# Binder variants against a Phytophthora ATG16 domain protein

The target is the autophagy-related protein 16 domain-containing protein from Phytophthora, possibly just one domain of it.

Target sequence: MKNIDALEEEVARLDVQHEEDVAKCNQLEVDIKQQEEQYSLTILKLKESYEVEIGKLQNELNEVKAKNSTLKEVVMGRGKSAELGGEVNEVKDKVAELEQKLEAETTREAELVAFGNRLDEMEQRLVAETKDLKAGRERINGEWVDLYNEKSRHVFHVRAADAKG

Starting binder sequence: SPAPLDESLEEIIDEMEEAIRAAARRYGLDEDEIKILIAILALAVFGYLATGNEEFRELWEQVMADAYSDRFDLERHRRELQRIRRRSRR

Here is the predicted structure of the unmutated complex.
Amino acid sequence: MKNIDALEEEVARLDVQHEEDVAKCNQLEVDIKQQEEQYSLTILKLKESYEVEIGKLQNELNEVKAKNSTLKEVVMGRGKSAELGGEVNEVKDKVAELEQKLEAETTREAELVAFGNRLDEMEQRLVAETKDLKAGRERINGEWVDLYNEKSRHVFHVRAADAKG
Amino acid sequence: SPAPLDESLEEIIDEMEEAIRAAARRYGLDEDEIKILIAILALAVFGYLATGNEEFRELWEQVMADAYSDRFDLERHRRELQRIRRRSRR
Repeated sequence: MKNIDALEEEVARLDVQHEEDVAKCNQLEVDIKQQEEQYSLTILKLKESYEVEIGKLQNELNEVKAKNSTLKEVVMGRGKSAELGGEVNEVKDKVAELEQKLEAETTREAELVAFGNRLDEMEQRLVAETKDLKAGRERINGEWVDLYNEKSRHVFHVRAADAKG
Repeated sequence: SPAPLDESLEEIIDEMEEAIRAAARRYGLDEDEIKILIAILALAVFGYLATGNEEFRELWEQVMADAYSDRFDLERHRRELQRIRRRSRR
């Protein structure tokens, strides 16, 4: 009698827990889809921002390199003035500056891509770890249920034997 | 252009993974909850990179700290992220 009442209370508790888990799962699925869309869109926008800056720097560098080529032709042909030498040095400094900025932006874009890949890898690892823990719990719970059922059958056999006797 | 970071993205994600693992074990997070937590942290990092708004950085640091404590609350952190994102879009 006490054992039956305890089982009925446990079933009611599990039913309530199940309903709560279903509602939580449904909300999480909606949240995951929304977050994945925003996540992908944000990564794309950031990547596009890096690509726009890289393109701007590449165009600027090409323009400066073309000016430098023109200055070199003048210097080789006629240019020995200090003013022209100063202009060549300023162009060289600008090229170095732009090359440094281009390298920095390219590196940061690569880091963003790597970060996105690392997030995917991290998710796969953490989900796998959770699945392994869940499988282990279910195996242990199944063993407990099997033990309980065998105990109940032994109780019934003992009581039936007593009634004969 | 994207906002500067004091730490590399590699360092940030290593810290994120460890904190998420800690929260998952401490609070028994399931697969979907882990995905939500990853998204909250990633969106905070990206929100900071996109806007420079320090509330995003403060959020991901608070979420990671809470992961090791009794104060972790996934739904609260999700709402905080959404509030900051709405403000940053304006």

All structures and binding effects here are predictions, not measurements, and they could be mistaken.

## The faces of binder helices 1 and 2

Variant 1. Would the mutation L43S hurt how the starting binder sticks to the target?

Result: No, it is predicted to help. In binder helix 2, Leu43 rests against target Gln35, Gln38 and Tyr39, whereas Ser43 hydrogen-bonds to Gln35. Binder Arg85 also moves its hydrogen bond from target Gln38 to Gln35. A small hydroxyl group probably suits these polar amides better than a bulky hydrocarbon. This variant becomes the baseline, the best design so far, on which the next is built.

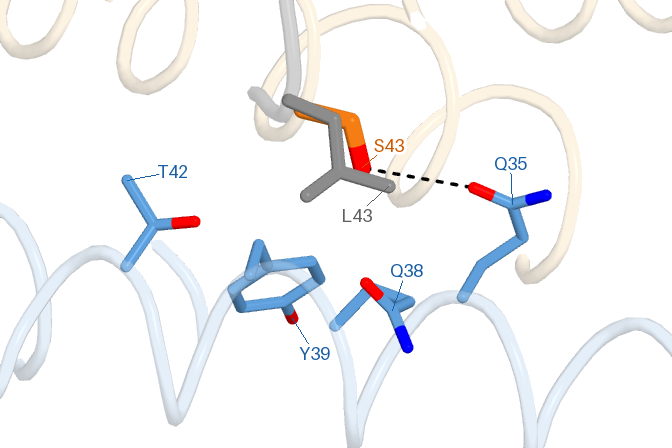
L43S beside target Gln35, Gln38 and Tyr39, with the old side chain gray, the new one orange and target residues blue. Throughout, dashed lines are the polar contacts of just the one model drawn; a bond that most other predictions lack is treated as absent in the text.

Variant 2. Does binding survive K35R and A50E intact?

Result: Yes, predicted binding is about the same. Binder Arg35 keeps lysine's contacts with target Ile32, Glu123 and Val127 and adds a salt bridge to Glu123. Binder Glu50 trades alanine's contact with target Leu46 for one with Thr42 and a salt bridge to Lys45. The new bridges may only repay the cost of taking charges out of water. The baseline stays.

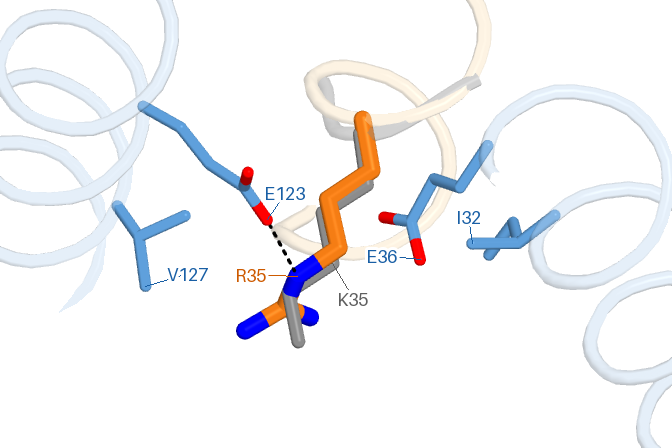
K35R with target Ile32, Glu36, Glu123 and Val127.

Variant 3. How does a variant with L9V and R25K fare against the baseline?

Result: It is predicted to fare worse. In binder helix 1, Val9 touches target Glu111 and Phe115, as Leu9 does. Binder Arg25 only grazes target Glu129 and Leu133, and Lys25 has no lasting partner. The shorter valine may fit less snugly or favor the helix less, but neither mutation is tested alone. Both are dropped.

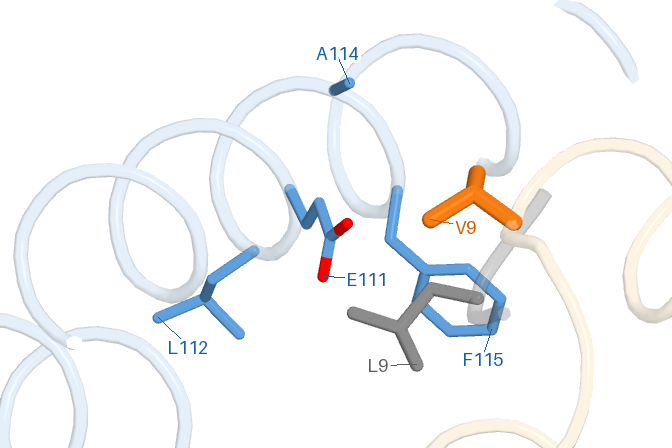
L9V with target Glu111, Leu112 and Phe115.

## Binder helix 2 and its neighbors in helices 1 and 4

Variant 4. Would I36L with R85Q weaken the binder's hold?

Result: No, the pair is expected to strengthen it. Binder Leu36 keeps isoleucine's contacts with target Asp31 and Ile32 but leaves Gln35. In binder helix 4, Gln85 retains arginine's hydrogen bond to target Gln35, and binder Leu81 now meets that residue too. A neutral amide may suit this glutamine patch, though either mutation could be responsible. Both join the baseline.

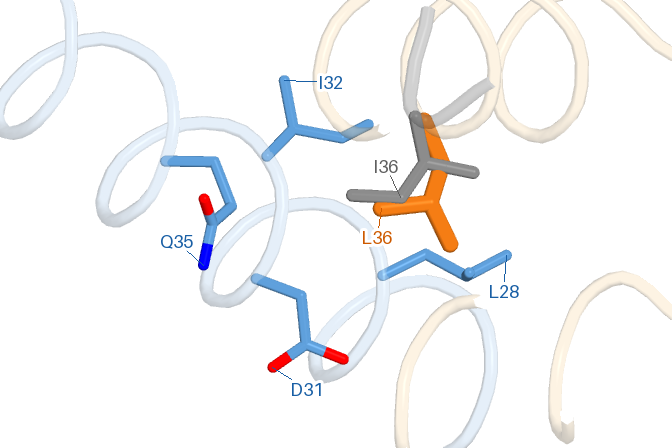
I36L with target Leu28, Asp31, Ile32 and Gln35.

Variant 5. Does binding come through I13A and F46L intact?

Result: Yes, and it is predicted to improve. Binder Ala13 still touches target Phe115 and Arg118 but lacks isoleucine's reach to Leu119 and Met122. Binder Leu46 keeps phenylalanine's contacts with target Tyr39, Thr42, Ile43 and Phe115, giving up Leu112 and Leu119. Binder Glu17 gains a salt bridge to target Arg118, which may help, but contacts are mostly lost and do not clearly explain the gain. Both mutations are carried forward.

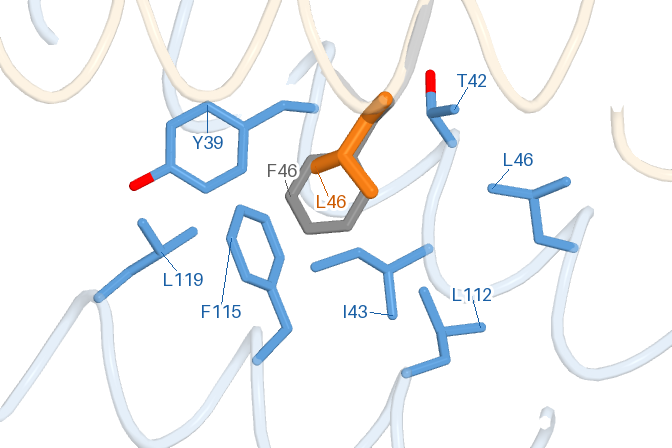
F46L with target Tyr39, Thr42, Ile43, Leu112, Phe115 and Leu119.

Variant 6. How does L36D compare with the baseline?

Result: It is predicted to fare about equally. Binder Leu36 lies against target Leu28, Asp31 and Ile32, while Asp36 reaches only Ile32. Broad hydrophobic contact here therefore seems dispensable. The baseline keeps leucine.

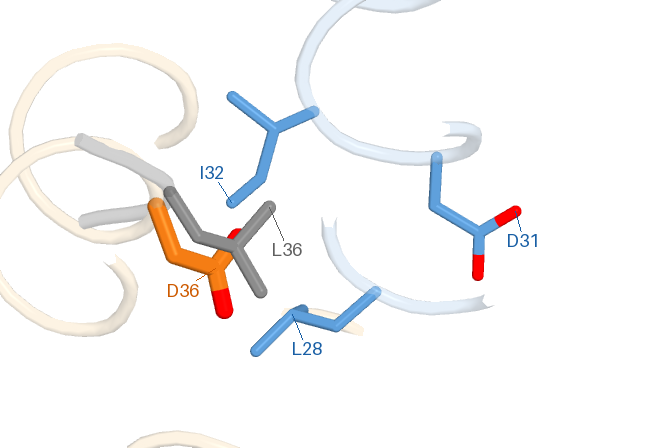
L36D with target Leu28, Asp31 and Ile32.

Variant 7. Would I38L with A50E hurt binding?

Result: No, the prediction shows no real effect. Binder Ile38 touches target Met122 and Glu123, but Leu38 keeps only Glu123. Binder Glu50 leaves target Leu46 to form a hydrogen bond with Thr42 and a salt bridge with Lys45. Gains and losses may cancel, or each may be small. Neither mutation is kept.

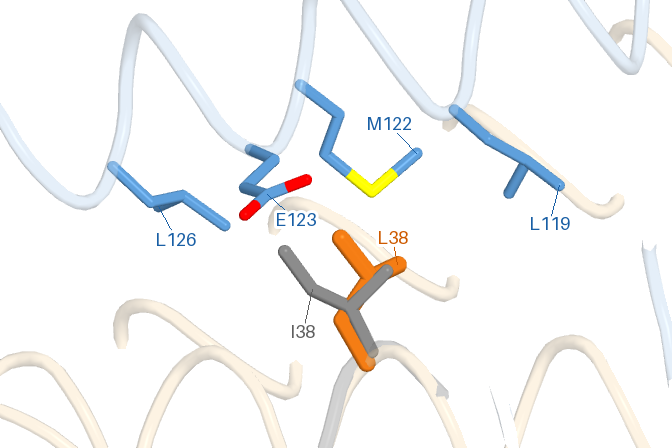
I38L with target Leu119, Met122, Glu123 and Leu126.

Variant 8. Does binding survive I38L paired with A50R?

Result: Yes, it is expected to stay about level. Binder Leu38 again loses target Met122. Binder Arg50 keeps alanine's contact with target Leu46 and extends to Thr42 and the similarly charged Lys45. Since opposite charges at binder position 50 give similar outcomes alongside I38L, charge there probably matters little. The baseline is unchanged.

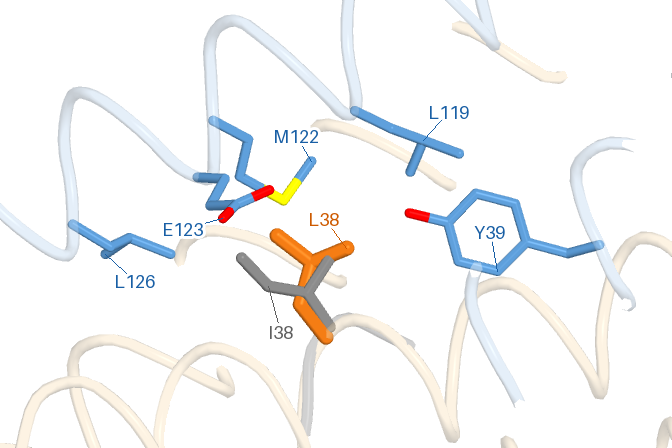
I38L with target Tyr39, Leu119, Met122 and Glu123.

Variant 9. How does Q85H fare beside the baseline?

Result: Its computed binding is about equal. In the baseline, binder Gln85 hydrogen-bonds to target Gln35 and Gln38. His85 simply leans on Gln38, while target Gln35 loses binder Leu81 and gains binder Ala39. The glutamine's hydrogen bonds appear not to be essential, though it stays in the baseline.

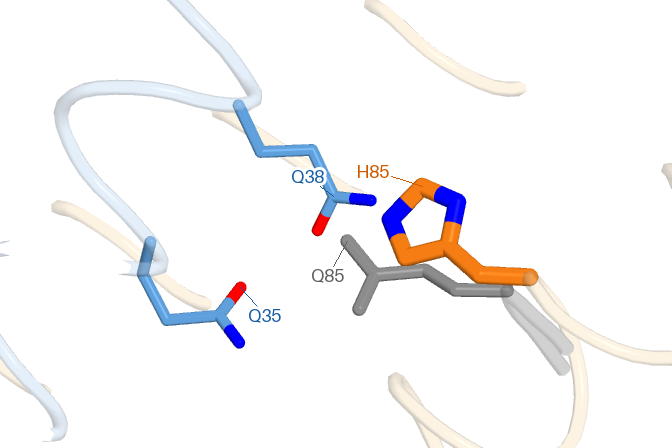
Q85H with target Gln35 and Gln38.

## The target surface from Arg118 to Lys131

Variant 10. Would E31V with I34V loosen the binder's grip?

Result: No, little change is predicted. At the start of binder helix 2, Val31 keeps glutamate's contacts with target Val127 and Lys131 and adds Thr130. Shortening binder Ile34 to valine gives up that same Thr130 while retaining target Leu126. Contact seems mainly to be redistributed, and neither mutation is adopted.

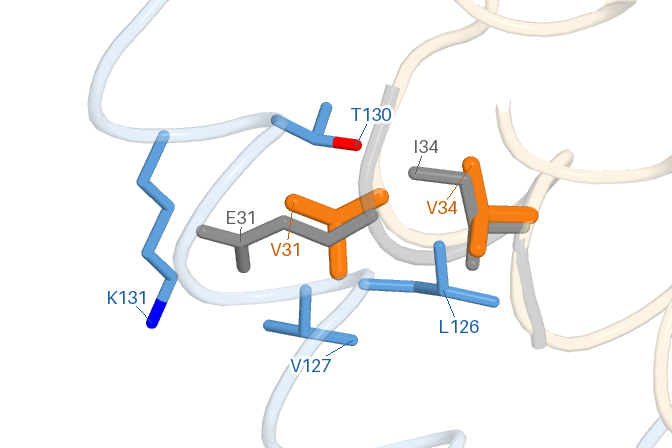
E31V and I34V with target Leu126, Val127, Thr130 and Lys131.

Variant 11. Is binding still intact after D14E and E17M?

Result: Yes, modelled binding is much the same. Binder Glu14 preserves aspartate's salt bridge to target Arg118. Binder Met17 loses glutamate's bridges to target Arg118 and Arg125 but lies along Met122, Arg125 and Leu126. Nonpolar contact may make up for the lost charge pairing. The baseline stands.

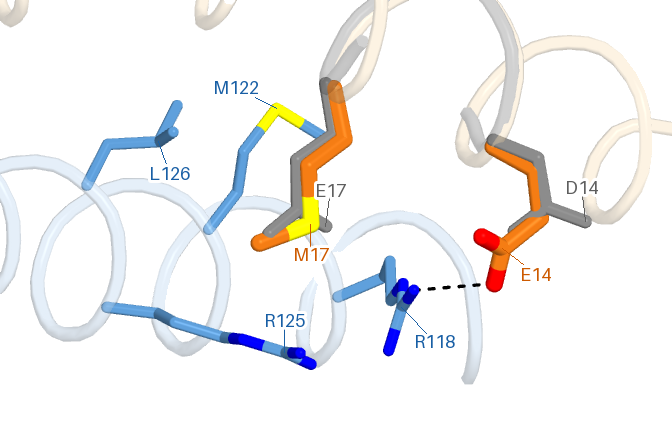
D14E and E17M with target Arg118, Met122, Arg125 and Leu126.

Variant 12. Briefly, how does E17Q compare with the baseline?

Result: It is expected to fare about equally. Binder Gln17 replaces glutamate's salt bridges with a hydrogen bond to target Arg118 and still touches Met122 and Leu126. Glutamate, methionine and glutamine all cover that nonpolar pair, suggesting that reach may matter more than charge. Glu17 stays in the binder.

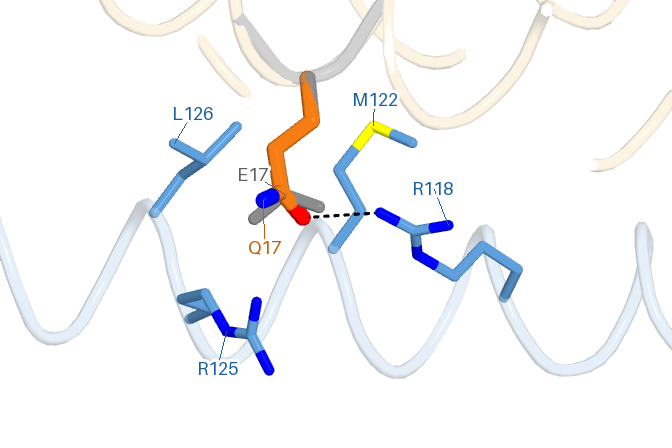
E17Q with target Arg118, Met122, Arg125 and Leu126.

## Around target Phe115 and Glu123

Variant 13. Would M16I with L46Y hurt how the binder sticks?

Result: No, no real effect is predicted. Binder Ile16 keeps methionine's contact with target Met122 but loses Phe115. Binder Tyr46 adds target Leu112 and Leu119 to leucine's contacts, much like the earlier phenylalanine. An aromatic ring apparently still fits, so relief of crowding is a doubtful explanation for variant 5. Neither mutation is retained.

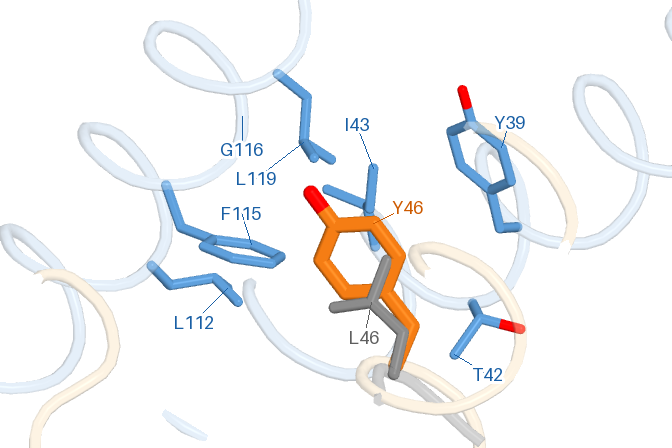
L46Y with target Tyr39, Thr42, Ile43, Leu112, Phe115 and Leu119.

Variant 14. Does binding withstand L9M and V45F?

Result: Yes, it is computed to be about the same. Binder Met9 keeps leucine's contacts with target Glu111 and Phe115, adding Leu112 and a backbone hydrogen bond with Glu111. Binder Phe45 meets target Phe115 as valine does. Extra bulk seems to add little around this already covered ring, and the baseline remains.

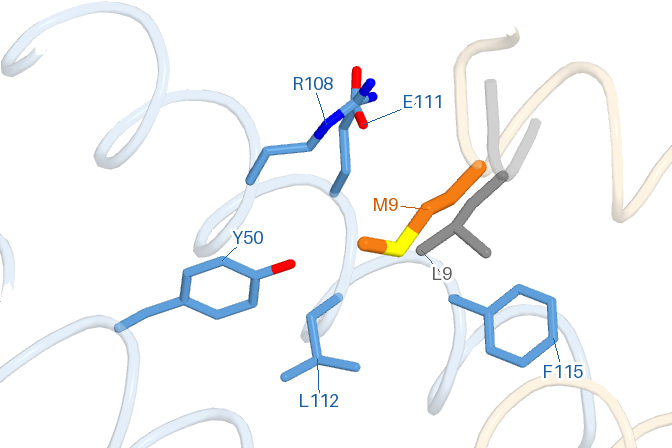
L9M with target Arg108, Glu111, Leu112 and Phe115.

Variant 15. How does the combination of A13I and A39V fare?

Result: It is predicted to roughly match the baseline. Restoring binder Ile13 recovers target Leu119 and Met122, while binder Val39 exchanges alanine's contact with target Tyr39 for Gln35 and Glu36. Alanine at binder position 13 may thus be unnecessary, although the paired mutation could mask an effect. Both alanines stay.

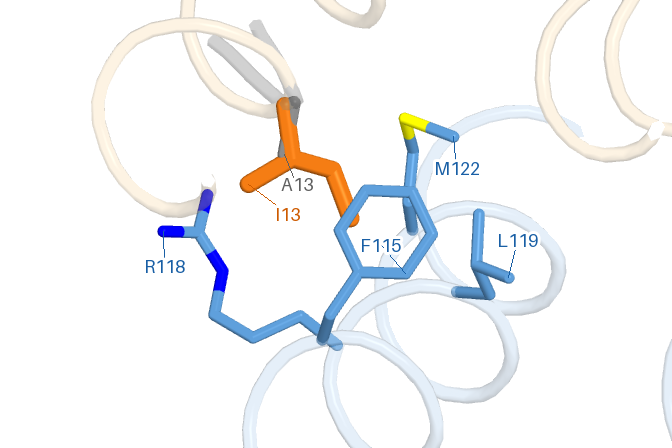
A13I with target Phe115, Arg118, Leu119 and Met122.

Variant 16. Would L9M with A13Y harm binding?

Result: No, it is expected to make little difference. Binder Met9 touches the same residues as leucine. Binder Tyr13 extends beyond alanine's contacts to target Leu119 and Met122, and hydrogen-bonds to Arg125 and the backbones of Arg118 and Met122. However, binder Asp14 and Glu17 lose their salt bridges to target Arg118, possibly offsetting those gains. The baseline holds.

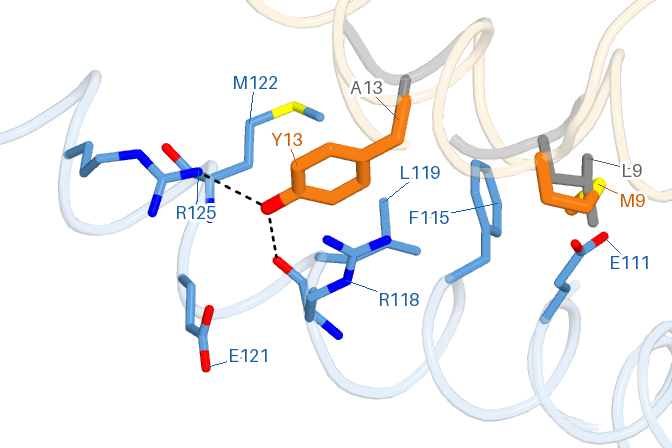
A13Y and L9M with target Glu111, Phe115, Arg118, Met122 and Arg125.

Variant 17. Does binding survive K35R and R71N intact?

Result: Yes, predicted binding is essentially unchanged. Binder Arg35 gives up lysine's contact with target Val127 and forms salt bridges to Glu29, Glu36 and Glu123. Binder position 71, in a loop, makes no persistent target contact before or after. As in variant 2, added bridges bring no evident benefit, and neither mutation is kept.

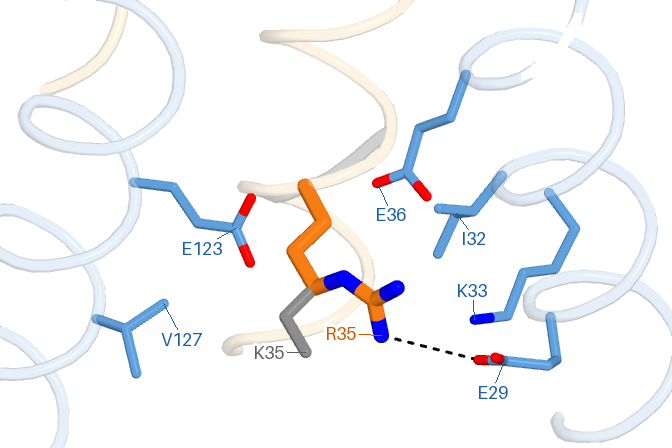
K35R with target Glu29, Ile32, Glu36, Glu123 and Val127.

## The whole interface

The best design overall is variant 5, which carries I13A, I36L, L43S, F46L and R85Q and is predicted to bind far better than the start.

Final binder sequence: SPAPLDESLEEIADEMEEAIRAAARRYGLDEDEIKLLIAILASAVLGYLATGNEEFRELWEQVMADAYSDRFDLERHRRELQRIQRRSRR

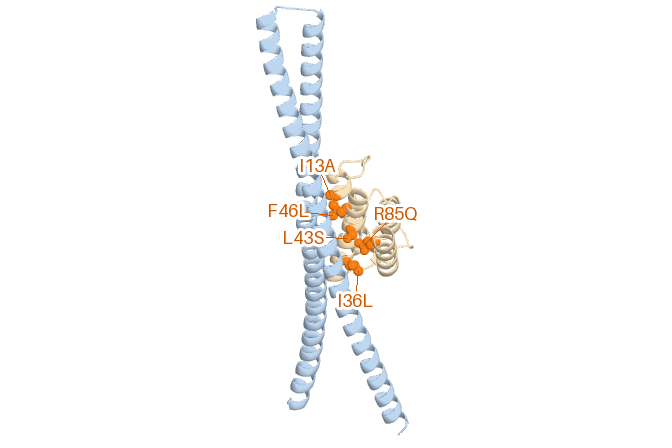
The final complex, with the target pale blue, the binder pale orange and side chains that differ from the start as orange spheres.

The predictions favor a nonpolar center. Binder Leu9, Ala13, Met16, Val45 and Leu46 surround target Phe115, and binder Leu46 also reaches target Tyr39, Thr42 and Ile43. Binder Ile20, Ile34, Ile38 and Ala42 continue this surface across target Leu119, Met122 and Leu126. Modest side chains suffice at binder positions 13 and 46, though larger ones are tolerated in the pairs tried.

Facing target Gln35 and Gln38, the predictions favor neutral polar groups: serine at binder position 43, the only gain traced to a single mutation, and glutamine or histidine at 85. Binder Asp14, Glu17, Arg21 and Arg78 pair with opposite charges on the target, although a long neutral side chain serves about as well at 17. Binder positions 36 and 50 accept varied chemistry.

The predictions argue against leucine at binder position 43 and against combining Val9 with Lys25, with leucine or methionine the safer choice at 9. They also give little reason to add bulk or salt bridges merely to make more contacts.